Client: The target is eukaryotic translation initiation factor 5A from Anaeramoeba flamelloides, possibly just one domain: MEFKQKELRFFSVGEIIKIQDKLHTICSIKSVKTGKHGNLKCMFIVKDIITCQKSQKMEKSTMVYDHLECKKENYIVYDIDAEYVYLQGKDSELERRQLPSQYNYDSIISQLKKGLTIKMEEYKHQDQIICLLIQNY

My starting minibinder is: GRMSISELLQELRALEAEAGYEQEPVIEARRELREYVDALARSRSGRERKRLKRELRRMMERYIEILRRIVEEQRRRRQ

The predicted pose of the binder on its target:
């Protein structure tokens, strides 16, 4: 896995950022000025890709972080069992992936039984799946 | 003309939602979709994948017909 480094101010929503040896997606980021002549800071919300836990942080805009360049693909979840999530992708291709352990099977199956649309984002780096995230989880 | 795979999937999902996910034909249709994906993952040739896709189409057409009848009956009972 090959990380590149850049300053916080150059990150965008949806990118993968490494903080304290854990990978996160950026949910929001904005610049904040701390007074007339104050340092420029970024206020940002991140979501841990393993636990889905969100946290808000404020750091200098020039703080350097590792990031991972990823391709993102969107899927619709049409079914789930104890082992797999079943996905519909572009061009109506039907696929499956191992169900990530952080997701509650009973909650997902309940939503599907109500006819709700569940969207999933797949992040890949150099053709390796980094994570599968349910949109708005 | 003939519905595309995408149109069949869209129609099937809409009918399943209206009929109710506890309906036996809905449960069966979803199981067959899972079996197709499993078979596709194990397939070893383009010829086998083409055969699986043709079988998928036929299966979806059958369940769409069944579910349309169920939905029609449900709508009549609500009038």
């Amino acid at each position: 896995m090959e990380f590149k480094q850049k300053e916080l101010r150059f990150f965008s929503v949806g990118e993968i950022i490494k903080i304290q040896d854990k990978l996160h997606t950026i949910c929001s980021i904005k610049s904040v000025k701390t007074g007339k002549h104050g340092n420029l800071k970024c206020m940002f919300i991140v979501k841990d890709i393993i636990t889905c836990q969100k946290s808000q942080k404020m750091e200098k805009s020039t703080m350097v972080y590792d990031h991972l360049e990823c391709k993102k693909e969107n899927y619709i979840v049409y079914d789930i069992d104890a082992e797999y999530v079943y996905l519909q992708g572009k061009d109506s291709e039907l696929e499956r992936r191992q169900l990530p352990s952080q997701y509650n099977y009973d909650s997902i199956i309940s939503q599907l039984k109500k006819g709700l649309t569940i969207k999933m984002e797949e992040y890949k780096h150099q053709d390796q799946i980094i994570c599968l995230l349910i949109q708005n989880y | 003309g003939r519905m595309s795979i995408s149109e069949l999937l869209q129609e099937l999902r809409a009918l399943e939602a209206e009929a109710g996910y506890e309906q036996e034909p809905v449960i069966e249709a979803r199981r067959e979709l899972r079996e197709y994906v499993d078979a596709l993952a194990r397939s070893r040739s383009g010829r086998e994948r083409k055969r699986l896709k043709r079988e998928l189409r036929r299966m979806m057409e059958r369940y769409i017909e069944i579910l349309r009848r169920i939905v029609e009956e449900q709508r009549r009972r609500r009038q």

Where is the site?

Consultant: It spans target strands carrying Tyr78, Asp79, Tyr86, Gln88, Leu94 and Arg96, and a helix carrying Leu112 and Lys113. All structures and outcomes here are computed, not measured. Each mutant is compared with the reference, the best design so far.

Client: What happens to affinity with binder replacements leucine 9 to tyrosine, valine 37 to serine and aspartate 38 to tyrosine?

Consultant: Predicted affinity falls sharply. In the reference, Leu9 meets target Gln88 and Leu94, Val37 nestles against Tyr86, Leu94, Glu95 and Arg96, and Asp38 pairs with Arg96. The mutant has no reliable pose, so blame is hard to assign.

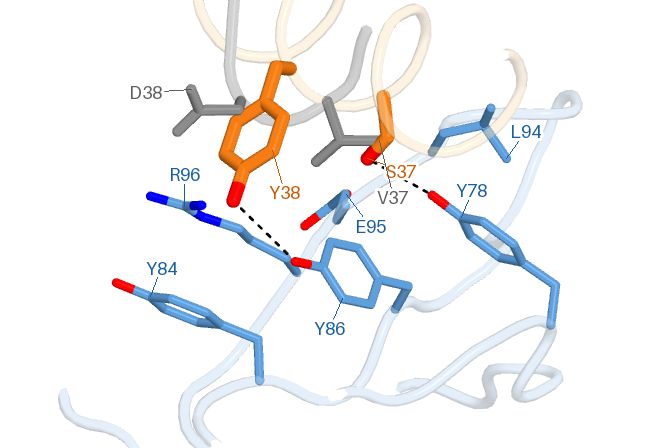
Valine 37 to serine and aspartate 38 to tyrosine near target Tyr86 and Arg96, with old side chains gray, new ones orange and target residues blue. Only one of the repeated predictions is pictured each time, with dashes for its possible hydrogen bonds; the text counts only contacts that most of the models share.

Client: What is the net effect of arginine 13 to methionine with proline 25 to alanine?

Consultant: Essentially none is predicted. Position 13 trades a hydrogen bond to target Gln88 for packing on Tyr78, perhaps an even exchange. Position 25 makes no lasting contact either way.

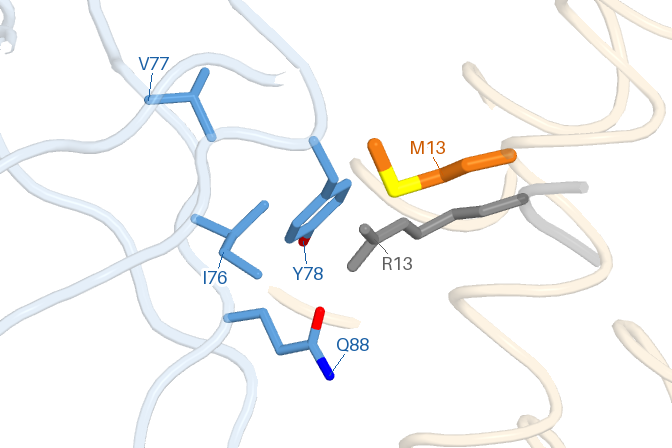
Arginine 13 to methionine near target Tyr78 and Gln88.

Client: Do tyrosine 21 to lysine, leucine 33 to valine and arginine 34 to phenylalanine make a stronger or weaker candidate?

Consultant: Weaker, the predictions suggest. Tyr21 normally lies against target Leu112 and Lys113, Leu33 against Tyr78, and Arg34 pairs with Asp79. Phenylalanine cannot supply that charge, though the mutant's pose is uncertain.

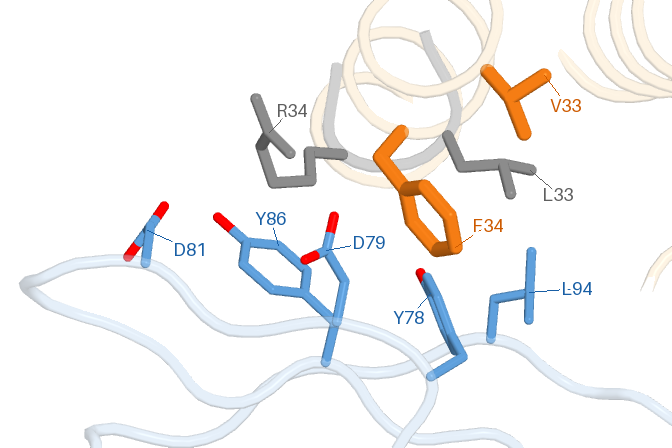
Arginine 34 to phenylalanine and leucine 33 to valine, laid onto the reference pose near target Tyr78 and Asp79.

Client: I can only afford improvements. Does arginine 13 to glutamine, tyrosine 36 to phenylalanine and leucine 56 to phenylalanine qualify?

Consultant: It doesn't; predicted binding drops. Arg13 bonds to target Gln88, while Tyr36 rests on Leu94 and Leu56 grazes it. Without a dependable mutant pose, the cause stays open.

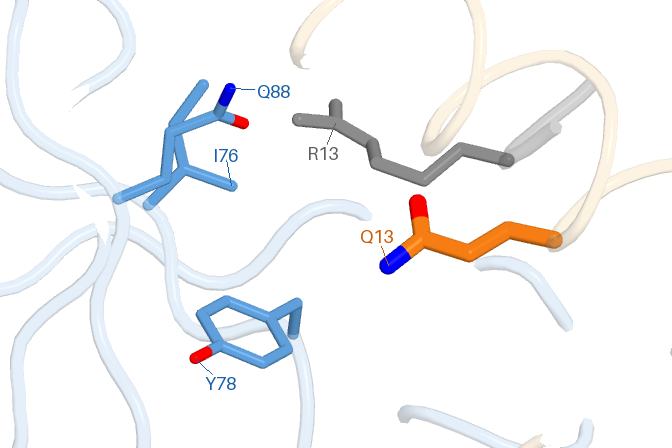
Arginine 13 to glutamine near target Tyr78 and Gln88.

Client: Would leucine 9 to lysine, arginine 30 to lysine and valine 37 to phenylalanine leave binding unaffected?

Consultant: No, predicted binding drops steeply, and no convincing pose emerges. Lysine could preserve Arg30's pairing with target Asp79, but a charge at 9 and a bulky ring at 37 may disrupt packing around target Leu94.

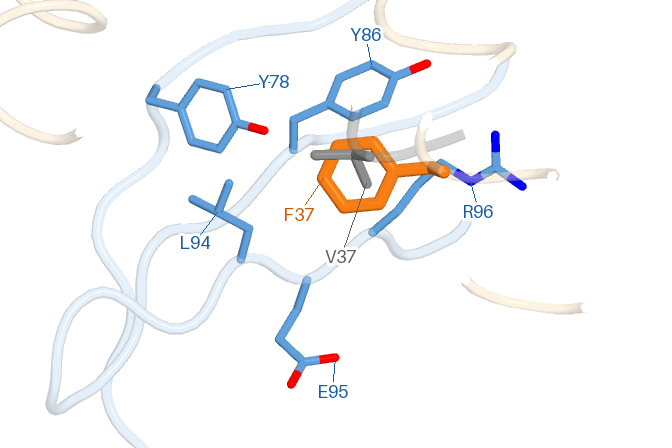
Valine 37 to phenylalanine near target Tyr86, Leu94 and Arg96.

Client: Is binding better or worse after leucine 9 to aspartate, arginine 30 to tyrosine and valine 37 to proline?

Consultant: Far worse, as modelled, with no trustworthy pose. The charge facing target Asp79 goes, an acid replaces a hydrophobic contact, and proline may distort the binder's second helix.

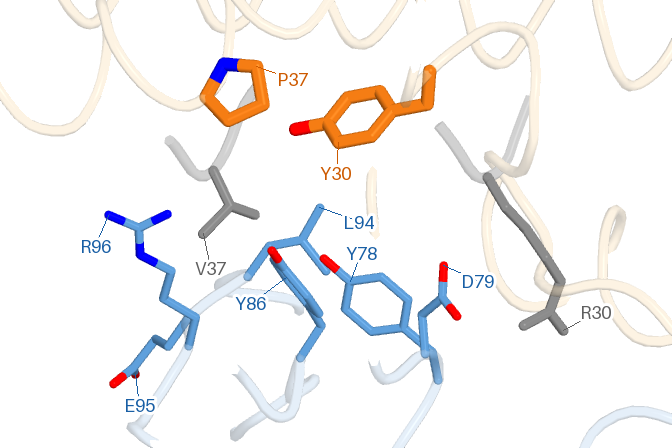
Valine 37 to proline and arginine 30 to tyrosine, laid onto the reference pose near target Asp79 and Tyr86.

Client: How does affinity respond to glutamate 22 to aspartate with arginine 42 to glutamate?

Consultant: Predicted affinity rises, making this the reference. Neither original residue holds the target, nor does Asp22, but Glu42 forms a salt bridge with target Arg96. Binder Ala41 also meets Arg96, and Asp38 hydrogen-bonds to target Tyr86. Charge matching plausibly helps, though neither replacement is isolated.

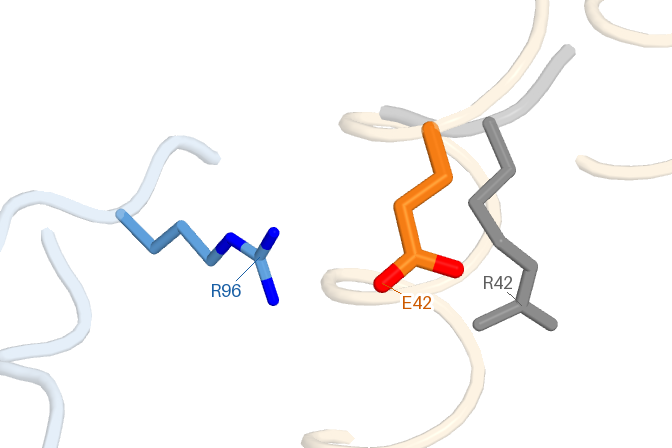
Arginine 42 to glutamate beside target Arg96.

Client: What is the net effect of isoleucine 5 to valine, tyrosine 21 to leucine and aspartate 38 to glutamate?

Consultant: A predicted loss. Val5 settles on target Ser92 and Leu21 still touches Lys113. The longer Glu38 lies against Arg96 but loses the salt bridge and the Tyr86 hydrogen bond, so matching charge alone seems insufficient.

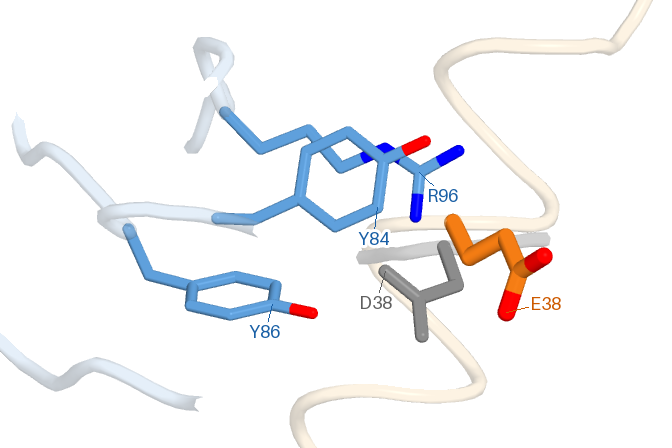
Aspartate 38 to glutamate near target Tyr86 and Arg96.

Client: Is the candidate stronger or weaker with glutamate 16 to tryptophan and leucine 33 to isoleucine?

Consultant: Stronger, by prediction, and it becomes the reference. Trp16 brushes target Tyr78, where glutamate had no stable contact, and Ile33 retains leucine's packing there. Binder Leu9 now reaches that ring too, and Ile5 meets target Leu94. Extra hydrophobic cover may outweigh Arg30's lost hydrogen bond to the Tyr78 backbone.

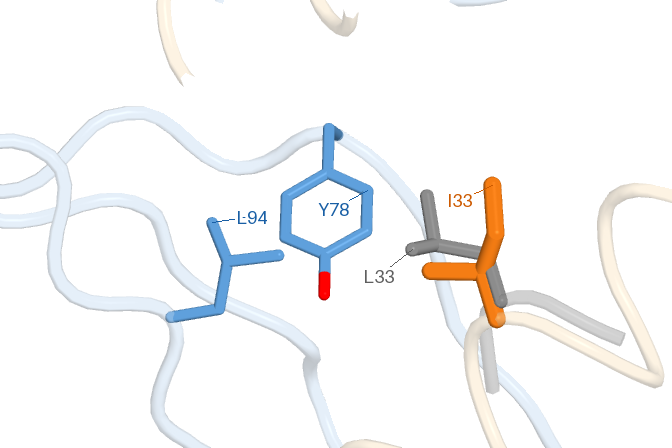
Leucine 33 to isoleucine near target Tyr78 and Leu94.

Client: Does isoleucine 33 to leucine with glutamate 42 to arginine earn a place in my budget?

Consultant: No; predicted binding is flat. Either side chain at 33 covers target Tyr78. Arg42 turns the Arg96 salt bridge into a like-charge encounter, yet the pair costs nothing evident, so that bridge looks dispensable here.

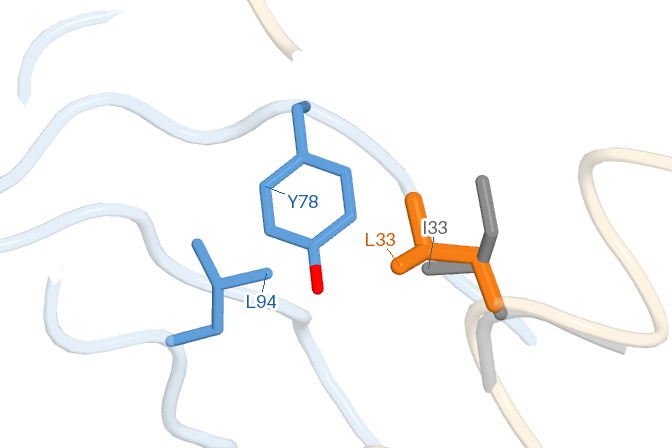
Isoleucine 33 to leucine near target Tyr78 and Leu94.

Client: Is it true that leucine 9 to proline with leucine 56 to alanine leaves binding unaffected?

Consultant: Yes, essentially, in the predictions. Pro9 keeps target Tyr78 and Gln88, adding Leu94 and a backbone hydrogen bond to Tyr78. That may offset contacts lost by binder Ile5, Ser6 and Asp38. Ala56 gives up only a glancing touch on target Leu94.

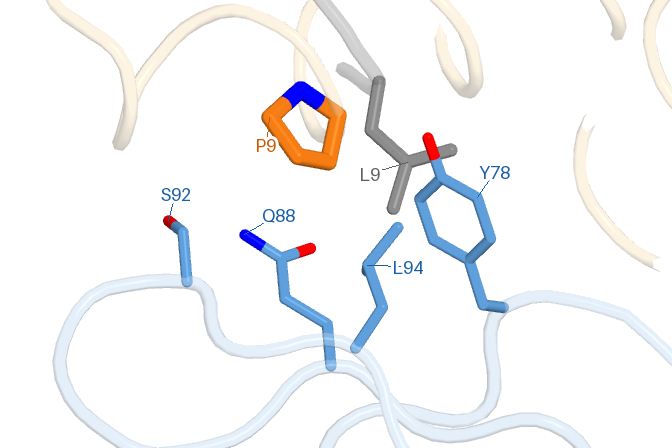
Leucine 9 to proline near target Tyr78, Gln88 and Leu94.

Client: Better or worse with tyrosine 21 to isoleucine, arginine 30 to phenylalanine and aspartate 38 to asparagine?

Consultant: Worse, as computed. Ile21 keeps target Lys113 but loses Leu112. Phe30 leans on Tyr78 instead of pairing with Asp79, and Asn38 hydrogen-bonds to Tyr86 and Arg96 without a charge. Losing two salt bridges together may be the cost.

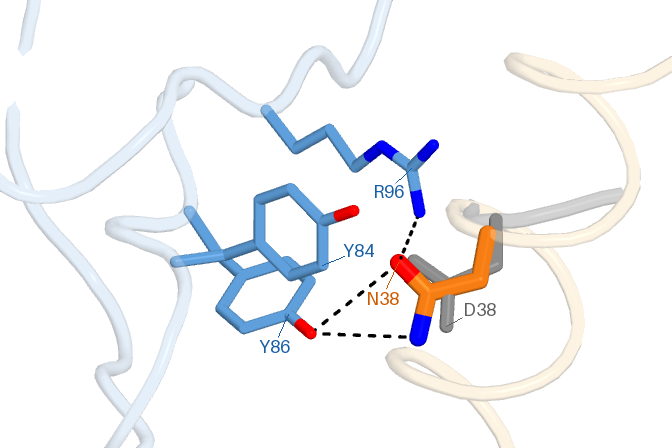
Aspartate 38 to asparagine near target Tyr86 and Arg96.

Client: What do alanine 41 to threonine and arginine 49 to glycine do to affinity?

Consultant: Predicted affinity holds steady. Threonine rests on target Arg96 as alanine does, and Arg49 only skims Glu93, so there is apparently little to lose.

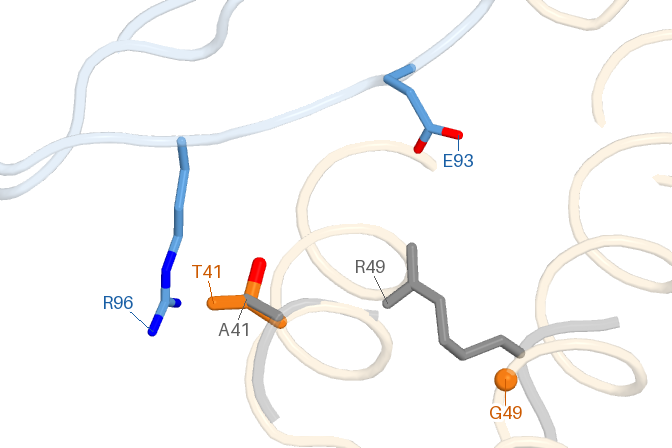
Alanine 41 to threonine and arginine 49 to glycine near target Arg96 and Glu93.

Client: What is the net effect of serine 6 to glycine, leucine 9 to isoleucine and alanine 17 to valine?

Consultant: A predicted gain, so this becomes the reference. Gly6 surrenders a hydrogen bond to target Gln88, but Ile9 adds Leu94 to its Tyr78 and Gln88 contacts, and the larger Val17 fits against Gly115. Binder Arg13 now bonds to the backbone of target Leu112 and Leu116. The first helix seems better seated.

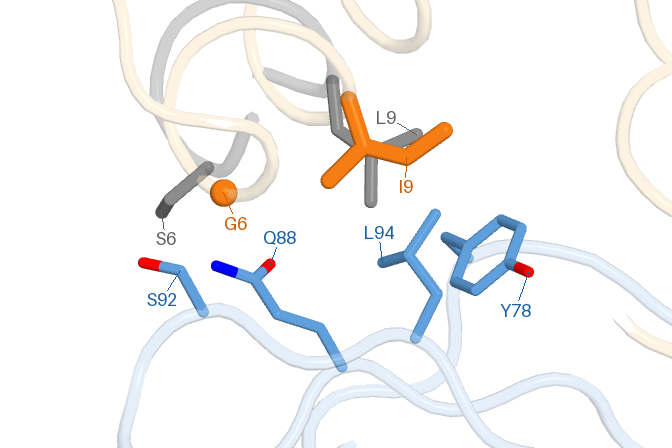
Leucine 9 to isoleucine and serine 6 to glycine near target Tyr78, Gln88, Ser92 and Leu94.

Client: Do isoleucine 5 to phenylalanine, arginine 30 to tyrosine and valine 37 to alanine give a stronger or weaker candidate?

Consultant: Much weaker, the predictions say. Phe5 shifts from target Leu94 to Ser92, and Tyr30 touches Asp79 without a salt bridge. Ala37 keeps only Tyr86, losing Leu94, Glu95 and Arg96, which suggests it underfills valine's space.

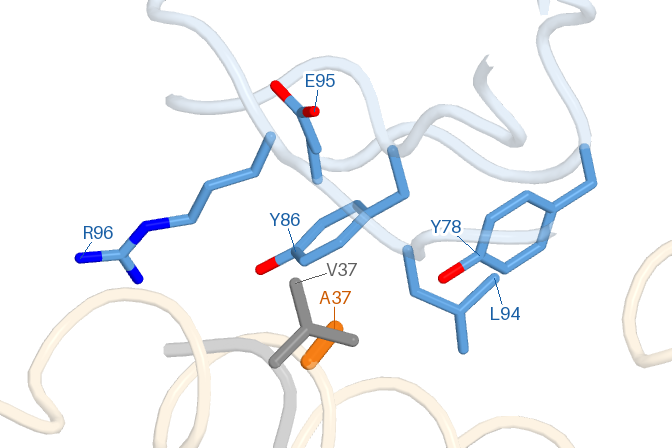
Valine 37 to alanine near target Tyr86, Leu94, Glu95 and Arg96.

Client: Is isoleucine 5 to asparagine with aspartate 38 to tryptophan an improvement worth funding?

Consultant: No; modelled binding is level. Asn5 largely lets go of target Leu94. Trp38 loses the Arg96 salt bridge but still hydrogen-bonds to Tyr86 and spreads across Tyr84, Tyr86 and Arg96, so broader packing may compensate.

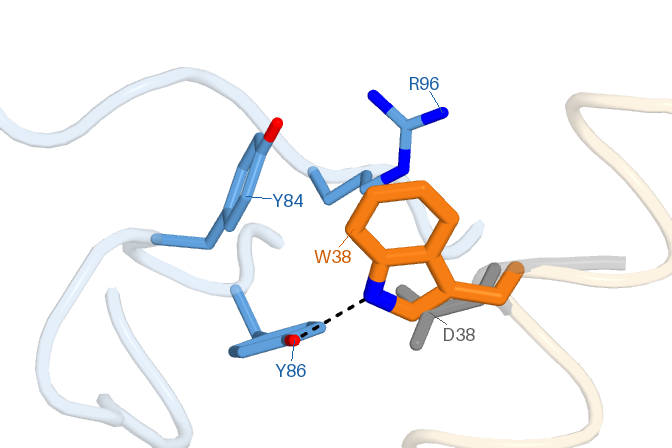
Aspartate 38 to tryptophan near target Tyr84, Tyr86 and Arg96.

Client: Would isoleucine 5 to alanine with arginine 13 to leucine leave binding unaffected?

Consultant: Yes, predicted binding is much the same. Ala5 scarcely reaches target Leu94. Leu13 keeps Tyr78 but drops the bonds to Leu112 and Leu116, so those appear optional.

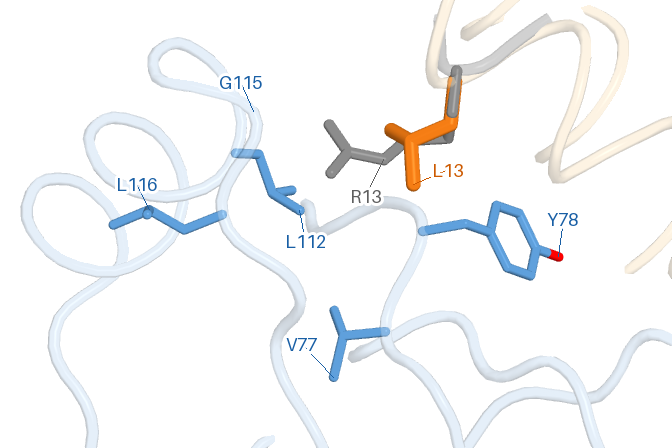
Arginine 13 to leucine near target Tyr78, Leu112 and Leu116.

Client: Which design is best overall?

Consultant: The one carrying Gly6, Ile9, Trp16, Val17, Asp22, Ile33 and Glu42, predicted to bind far better than the start: GRMSIGELIQELRALWVEAGYDQEPVIEARREIREYVDALAESRSGRERKRLKRELRRMMERYIEILRRIVEEQRRRRQ

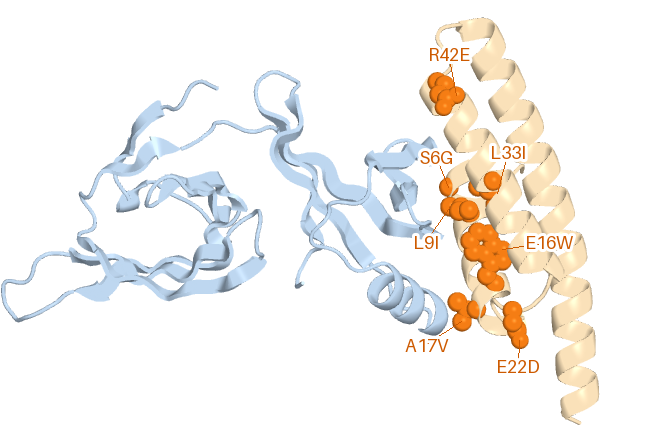
The final complex, target pale blue and binder pale orange, with side chains that differ from the start as orange spheres.

Client: What does this target want from a binder?

Consultant: The predictions favor nonpolar packing around target Tyr78 and Leu94, from binder Ile9 and isoleucine or leucine at 33, with Val37 fitted between target Tyr86, Leu94 and Arg96. They also favor binder Val17 against Gly115, Tyr21 against Leu112 and Lys113, and arginines at 30 and 34 facing the acidic Asp79 and Asp81. Binder position 38 suits aspartate or tryptophan, both hydrogen-bonding to target Tyr86, while 5, 13, 41 and 42 look more forgiving.

Avoid replacing Val37, which changes in every steep predicted loss. Be wary of charge at 9 and of replacing Tyr21 or Arg30. These warnings are inferences, since every mutant combines replacements.